Mutating a nanobody against a bacterial toxin 47 domain

The target was a Bacterial toxin 47 domain-containing protein from Gammaproteobacteria, possibly just one domain of it.

Target sequence: MYLSENSNSKIDGVINETLSGKKNFTSSTTLTSDEALAAGLKFLGAGYKEIGKPGSGVYHSADGTKEFRIDSGSIGGAHAPGVPHVHFGVKNPETGKYISNNHVPYED

Starting nanobody, numbered sequentially along the chain: EVQLVESGGGLVQTGDSLRLSCAASGSIRSFAQLAWFRQAPGKQRELVARVLLVVTIEYADFAKVRFTISRDTAKQTVYLQMSSLRPEDTAVYYCAVLRLRGSYWGQGTQVTVSS

Predicted complex (target, then binder):
């Protein structure tokens, strides 16, 4: 998958704001589906795993500290921006609670 | 909604290769989780292979060496290339889009491997 320099800058920006962010916020960056996928893969790194039942759409990094979640149909959720979005999270590995939970809109 | 149609099954001999195809109607997102399952007579349906986030592939142990899953996003098609087929691979093979709130399944395609 080849992405533009502008796409890579947006992807890195989303990852960086997630790593330094606060619990529950919405990114000001809107990604395409391809950019959201690339960002998710980069954020998770090698050895990531799907959590829960097959098809959950919840993925954790190998050490369990990073989460990429694909919300199907979450347009009207409590923290949702009202549009299709993905989640980038940083979790405390001992408690499972979010340190950061970034809601990132995407559009095709 | 997505409808899935498998094709490419048939009767083959031990040692043969076969490529199964699964064509999707409707839009499948690039990050959709796609899978092949199989069900032999009298057995439970079991995972063969699946694609996570486009590039990550997981195989059942029996499939790791002999089978390859691939995807053509432009054609909205997923493939299962099977090689070195054995009689125990005889089953109905199903394509699926895996989802928490109910997966979509194809009707299946019969693969029969004779001695």
């Amino acid at each position: 998958m080849y992405l533009s320099e502008n796409s890579n800058s947006k992807i890195d920006g989303v990852i960086n704001e997630t790593l330094s962010g606060k619990k529950n916020f919405t990114s000001s960056t809107t990604l395409t589906s391809d950019e959201a996928l690339a960002a998710g893969l980069k954020f998770l790194g090698a050895g990531y795993k799907e959590i829960g039942k097959p098809g959950s759409g919840v993925y954790h990094s190998a050490d369990g500290t990073k989460e990429f979640r694909i919300d199907s149909g979450s347009i009207g959720g409590a923290h949702a921006p009202g549009v299709p979005h993905v989640h980038f999270g940083v979790k405390n590995p001992e408690t499972g609670k979010y340190i950061s939970n970034n809601h990132v809109p995407y559009e095709d | 909604e997505v409808q899935l149609v498998e094709s490419g099954g048939g009767l083959v001999q031990t040692g043969d290769s076969l490529r199964l195809s699964c064509a999707a109607s409707g839009s499948i997102r690039s990050f959709a989780q796609l899978a092949w399952f199989r069900q032999a007579p009298g057995k439970q349906r079991e995972l063969v292979a699946r694609v996570l986030l486009v590039v990550t592939i997981e195989y059942a142990d029996f499939a790791k060496v002999r089978f390859t899953i691939s995807r053509d996003t432009a054609k909205q098609t997923v493939y299962l290339q099977m090689s070195s087929l054995r009689p125990e691979d005889t089953a109905v093979y199903y394509c699926a889009v895996l989802r928490l709130r109910g997966s979509y399944w194809g009707q299946g395609t019969q693969v029969t491997v004779s001695s």

Every verdict on binding rests on predicted structures, so structures and outcomes alike were computed, not measured.

The first round made V54→A in the binder's CDR2, where the valine had rested against L37 on a target helix. In this variant, predicted recognition of the target was greatly improved over the starting design. The alanine only grazed L37, so the gain did not come from more contact at this position. Perhaps the branched valine had crowded the helix, and trimming it let the loop settle. This variant became the working design.

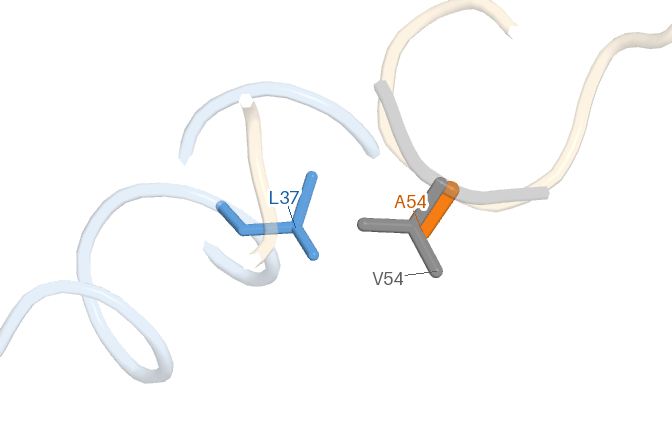
V54→A beside target L37, with the old side chain in gray, the new one in orange and the target's residues in blue. Here and below, any dashes link polar atoms that lie close in one sampled model; a bond that most other predictions lack is treated as absent in the text.

Round two combined R29→K + L52→F + L53→F + T56→R. In CDR1, R29 had touched target S33 and Y106 and formed a salt bridge with D108. In CDR2, L52 had lain against target Y59, L53 against L37, L41, Y48, Y59 and F68, and T56 had hydrogen-bonded to Y48. Relative to the working design, predicted affinity was sharply lowered. The variant could not be placed reliably on the target and was dropped. Enlarging several CDR2 side chains may have overfilled the interface, though no single mutation could be blamed.

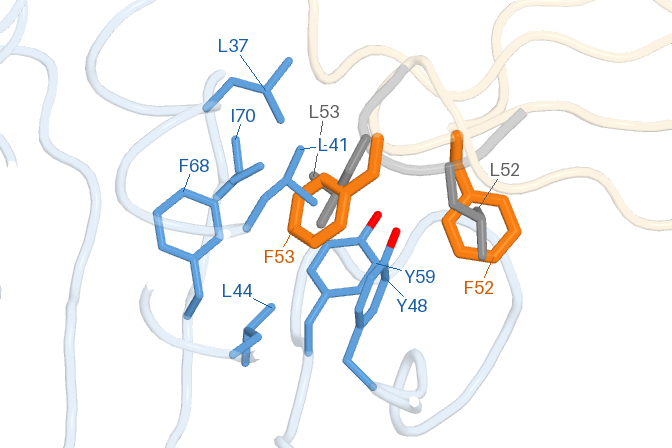
L53→F and L52→F among target L37, L41, Y48, Y59, F68 and I70.

Round three tried R29→W + S30→A + L53→M + L100→D. R29 and L53 had the contacts just described, and S30 in CDR1 had hydrogen-bonded to target D34. L100 in CDR3 had touched target S56 and made a backbone-to-backbone hydrogen bond with G55. Together these mutations probably improved binding, according to the prediction, and all were carried into the working design.

W29 lay against target I70, D71 and S72 and hydrogen-bonded to Y106, while A30 only brushed S33 and L37. M53 kept the leucine's partners and added G40. D100 retained the backbone bond and hydrogen-bonded to target S72, including its backbone, despite sitting near the like-charged D71. Elsewhere, binder F31 reached target A36 and V86, and binder Q33 bonded to Y59. The broader packing may have outweighed the lost salt bridge, but the credit belonged to the set as a whole.

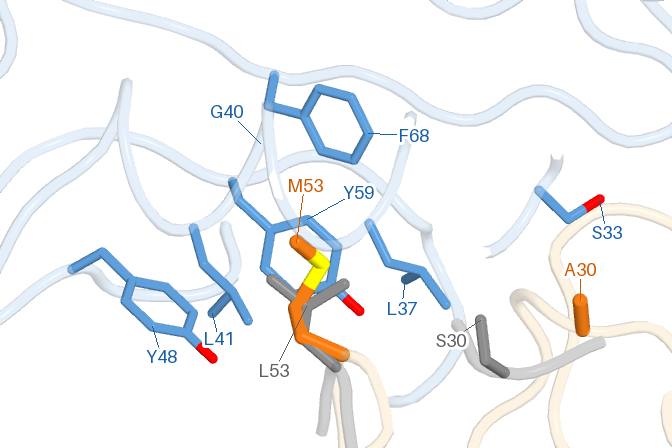
L53→M and S30→A with target S33, L37, G40, L41, Y48, Y59 and F68.

Round four made F31→Y + L52→P + L98→I + D100→G. F31 in CDR1 had nestled among target S33, A36, L37, I70, V86 and Y106. L52 had touched target Y48 and Y59, L98 in CDR3 had rested on P54, and D100 had bonded to G55 and S72. Predicted recognition was far poorer than in the working design, which was retained. No dependable binding geometry emerged. A hydroxyl in a largely nonpolar pocket could have been costly, as could a rigid proline or a floppy glycine in the loops.

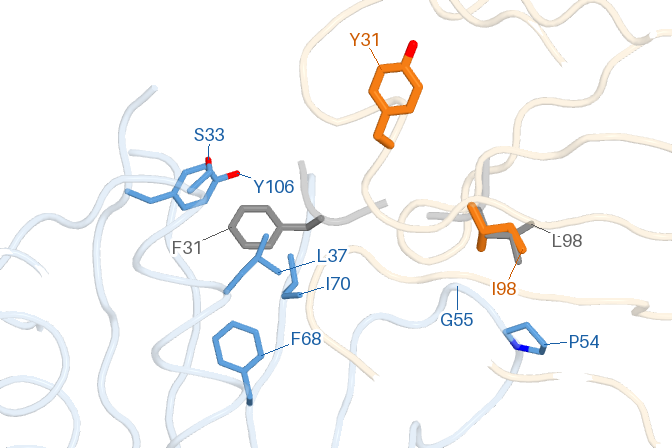
F31→Y and L98→I, overlaid on the earlier design's pose, near target L37, P54, G55, I70 and Y106.

Round five tested S103→D in CDR3, where the serine had made no lasting contact with the target. Computed affinity was neither appreciably raised nor lowered. The aspartate also stayed clear of the target, so its charge presumably had little to attract or repel. The working design kept its serine.

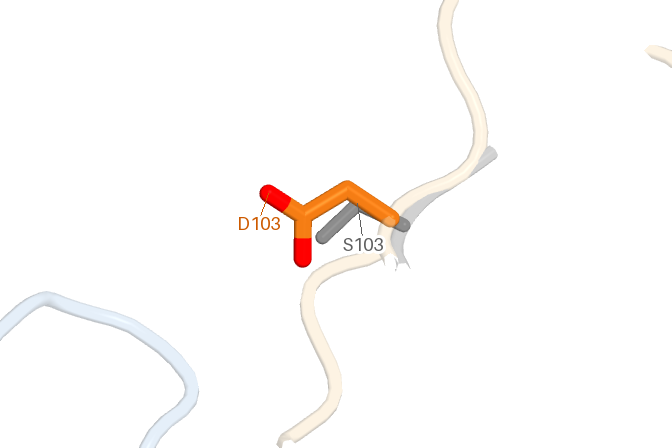
S103→D, with no target residue close enough to be drawn.

Round six made R101→S in CDR3, replacing an arginine that had lain against target S72 and G73. The mutation probably made little difference to predicted binding. The serine had no persistent contact, which suggested that the arginine had contributed little. A long, flexible side chain can touch a surface without holding on to it. The mutation was not adopted.

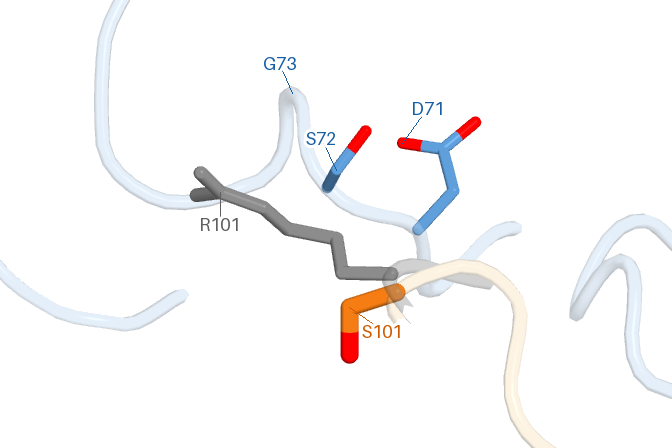
R101→S near target D71, S72 and G73.

Round seven paired L52→G + L98→M. L52 had been seated against target Y48 and Y59, and L98 against P54. In this variant, modelled recognition was much poorer than in the working design. It had no trustworthy pose and was set aside. Glycine would have removed the packing against the tyrosines and loosened CDR2, although the methionine might also have contributed.

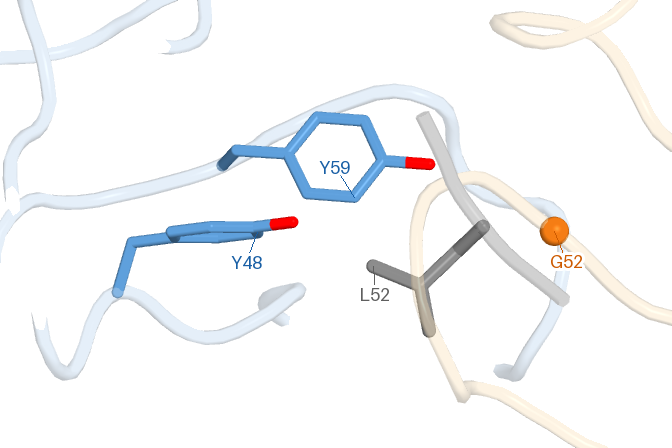
L52→G beside target Y48 and Y59.

Round eight changed one CDR2 residue, R50→S. The binder's arginine had formed a salt bridge with E50 in a target loop. Relative to the working design, predicted affinity fell steeply, and the complex could no longer be modelled with confidence. Serine is short and uncharged and cannot replace such an ion pair, so the bridge was likely an anchor. Unlike R101, this arginine had an oppositely charged partner. R50 stayed.

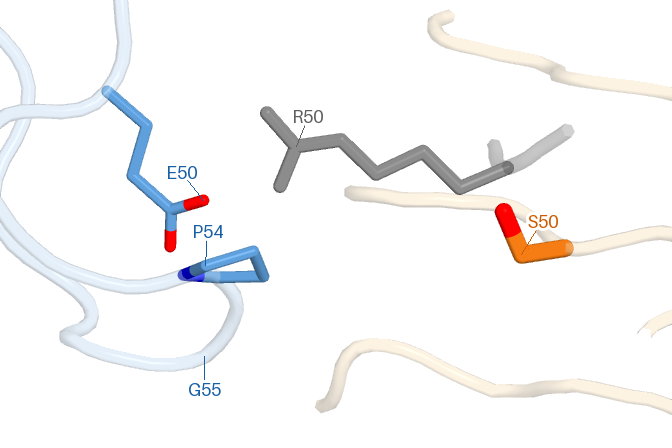
R50→S with target E50, P54 and G55.

Round nine made F31→D + V55→A. F31 had occupied the pocket lined by target A36, L37, I70, V86 and Y106, and V55 in CDR2 had leaned on target L41. The pair probably impaired binding severely, by the prediction, and was discarded. No reliable pose was found. Burying a carboxylate among nonpolar groups strips away its water with little in return, which made D31 the likelier cause, but the smaller residue at 55 was not tested separately.

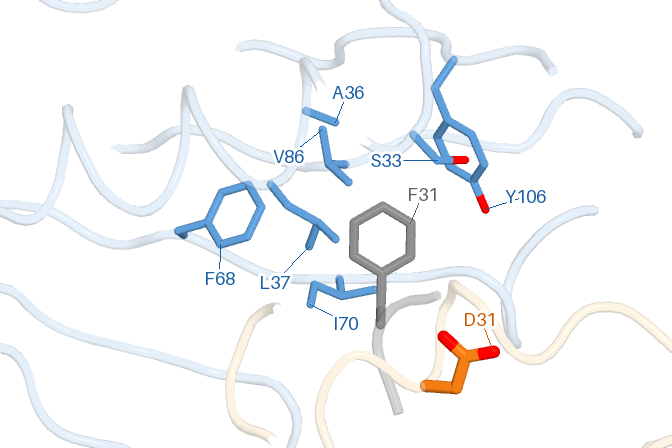
F31→D among target S33, A36, L37, F68, I70, V86 and Y106.

Round ten tried L52→H, again replacing the binder leucine that met target Y48 and Y59. Predicted recognition was much poorer than in the working design. The histidine hardly reached either tyrosine. Binder A54 gained contact with target L37, but W29 lost its hold on I70 and Y106, and M53 left G40. A flat, polar ring apparently could not stand in for leucine, and the disturbance spread to CDR1. L52 was kept.

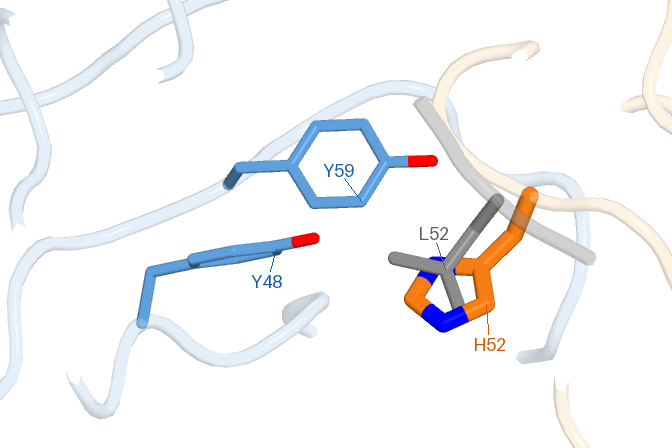
L52→H beside target Y48 and Y59.

Round eleven combined D100→L + R101→A in CDR3. D100 had touched target S56 and D71 and bonded to G55 and S72, while R101 had lain along S72 and G73. Computed affinity stayed about level with that of the working design, which was left as it was. L100 kept only the backbone bond to G55, and A101 just skimmed S72. The aspartate's side chain therefore seemed dispensable, perhaps because repulsion from D71 had offset its hydrogen bonds.

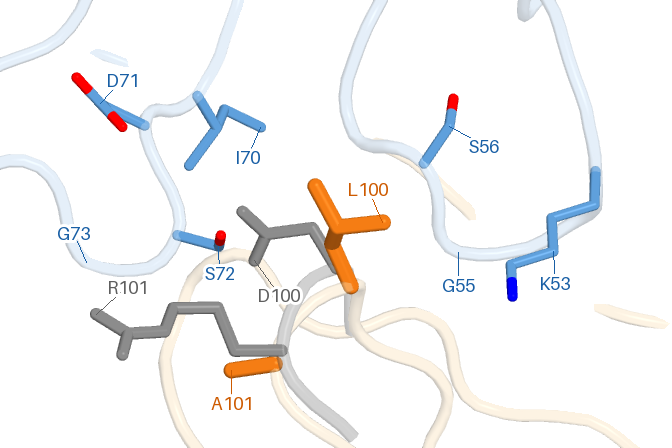
D100→L and R101→A near target G55, S56, D71, S72 and G73.

Round twelve made T56→V + R101→S. T56 in CDR2 had both touched and hydrogen-bonded to target Y48, and R101 had contacted S72 and G73. The pair probably improved binding, as predicted, and both mutations entered the working design.

V56 only grazed target Y48, S101 only grazed S72, and the nanobody shifted on the target. Binder A30 now met target Y106, F31 reached I75, and R50 lay against P54. W29 gave up I70 and Y106, and binder Q33 lost a bond to the backbone of G55. Since R101→S alone had been neutral, T56→V was the likely driver, by itself or with the serine's help. Valine resembles threonine in shape but lacks its hydroxyl, so releasing the bond to Y48 may have freed the binder to find a better fit.

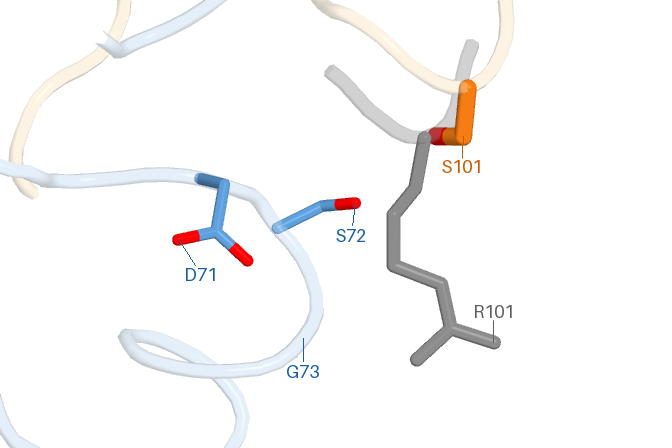
R101→S near target D71, S72 and G73.

Round thirteen tested L52→W. In the shifted pose, the binder's leucine had sat against target L37, Y59 and I70. Predicted recognition was far poorer than in the working design, and the variant, which had no credible pose, was dropped. The indole was probably too bulky. Taken with the histidine result, this suggested a site that needed leucine's compact, nonpolar shape.

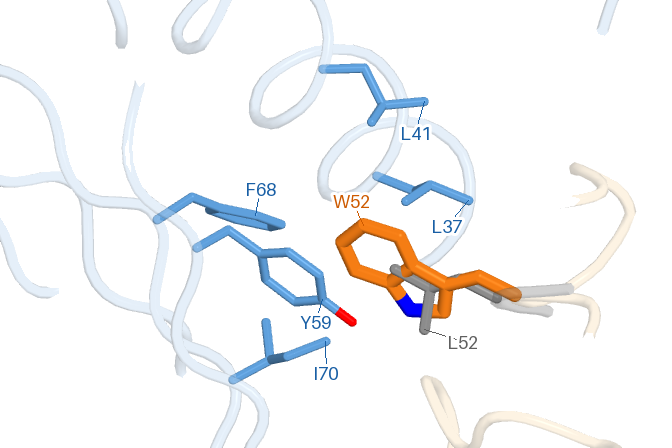
L52→W among target L37, L41, Y59, F68 and I70.

Round fourteen made M53→W in CDR2, where the methionine now lay along target helix residues S33, D34 and L37. Relative to the working design, expected affinity was greatly lowered. The tryptophan still touched S33 and L37, but binder A30 lost target Y106, and F31 lost S33 and A36. The rigid ring seemed to prop CDR1 away from the target, whereas a flexible methionine could follow the helix surface. M53 remained.

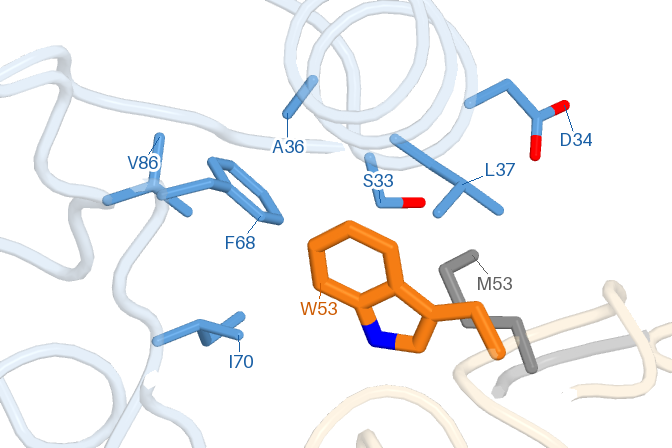
M53→W near target S33, D34, A36 and L37.

Round fifteen paired F31→L + V56→G. F31 had contacted target S33, A36, L37, I70, I75, V86 and Y106, whereas V56 had scarcely met Y48. The prediction was that these mutations probably impaired binding badly, and they were not kept. The variant could not be positioned with confidence. Leucine may have underfilled the space taken by the phenyl ring, though glycine could also have unsettled CDR2.

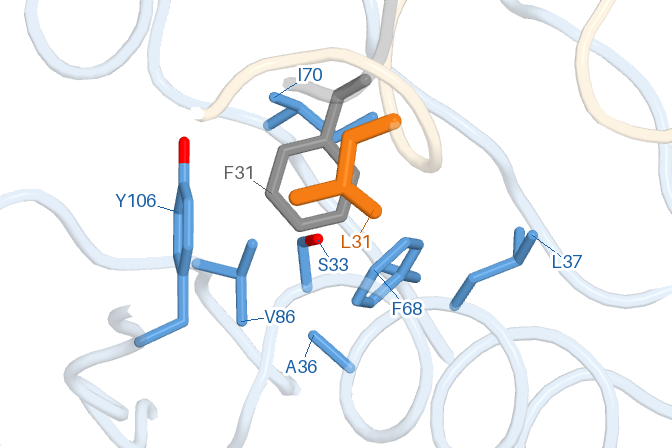
F31→L among target S33, A36, L37, F68, I70, V86 and Y106.

Round sixteen made A30→S + M53→L + L98→T + D100→L. A30 had touched target Y106, M53 the helix at S33, D34 and L37, and L98 the ring of P54. D100 had bonded to target G55 and S72. Modelled recognition was far poorer than in the working design, and no convincing pose remained. L100 had been tolerated before the shift, so suspicion fell more on the others, such as the smaller, polar threonine facing P54. The cause could not be isolated, and none was adopted.

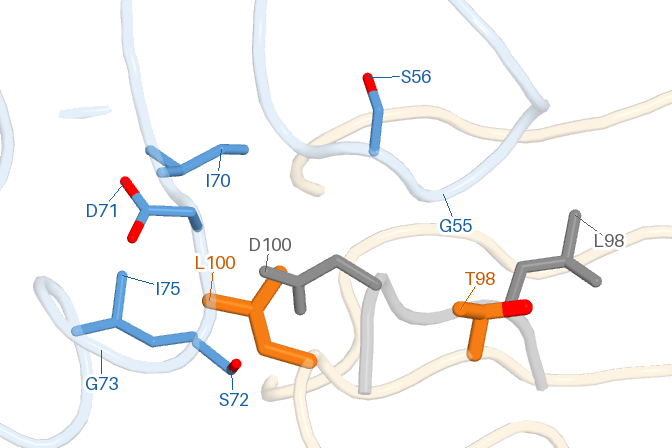
D100→L and L98→T, overlaid on the earlier design's pose, near target G55, S56, D71 and S72.

The best design overall came from round twelve and carried R29→W + S30→A + L53→M + V54→A + T56→V + L100→D + R101→S. Its interface was modelled with confidence, and it was predicted to bind far better than the starting nanobody.

Final sequence: EVQLVESGGGLVQTGDSLRLSCAASGSIWAFAQLAWFRQAPGKQRELVARVLMAVVIEYADFAKVRFTISRDTAKQTVYLQMSSLRPEDTAVYYCAVLRDSGSYWGQGTQVTVSS

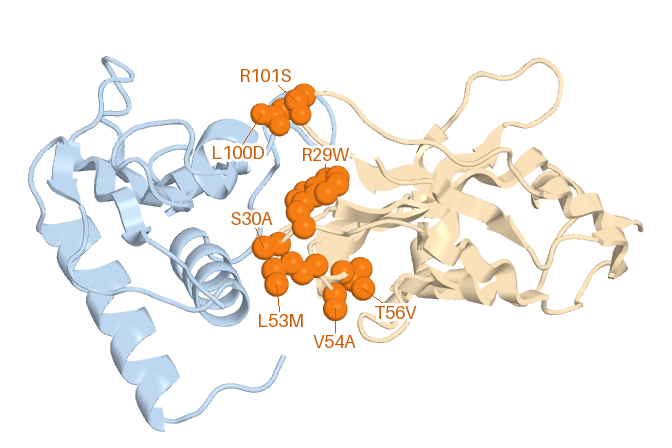
The whole final complex, with the target in pale blue, the binder in pale orange and the side chains that differ from the start as orange spheres.

For this target, the predictions favored snug nonpolar packing around the L37 helix, together with an arginine at binder position 50 to pair with target E50. They favored leucine at binder 52 against target L37, Y59 and I70, flexible methionine at 53 along the helix, and a small alanine at 54. Valine, without a hydroxyl, appeared preferable at 56. Binder F31 filled the pocket formed by target A36, L37, I70, I75, V86 and Y106, and binder L98 covered P54. Every variant that replaced F31 or L98 fared much worse, though always with other mutations present.

The favored design also had binder Q33 hydrogen-bonding to target E50 and Y59, V55 against L37, A30 against Y106, and the backbone of residue 100 bonding to G55. The side chains at binder 100, 101 and 103 seemed to matter little. The predictions most clearly argued against losing R50, putting histidine or tryptophan at 52, or putting tryptophan at 53.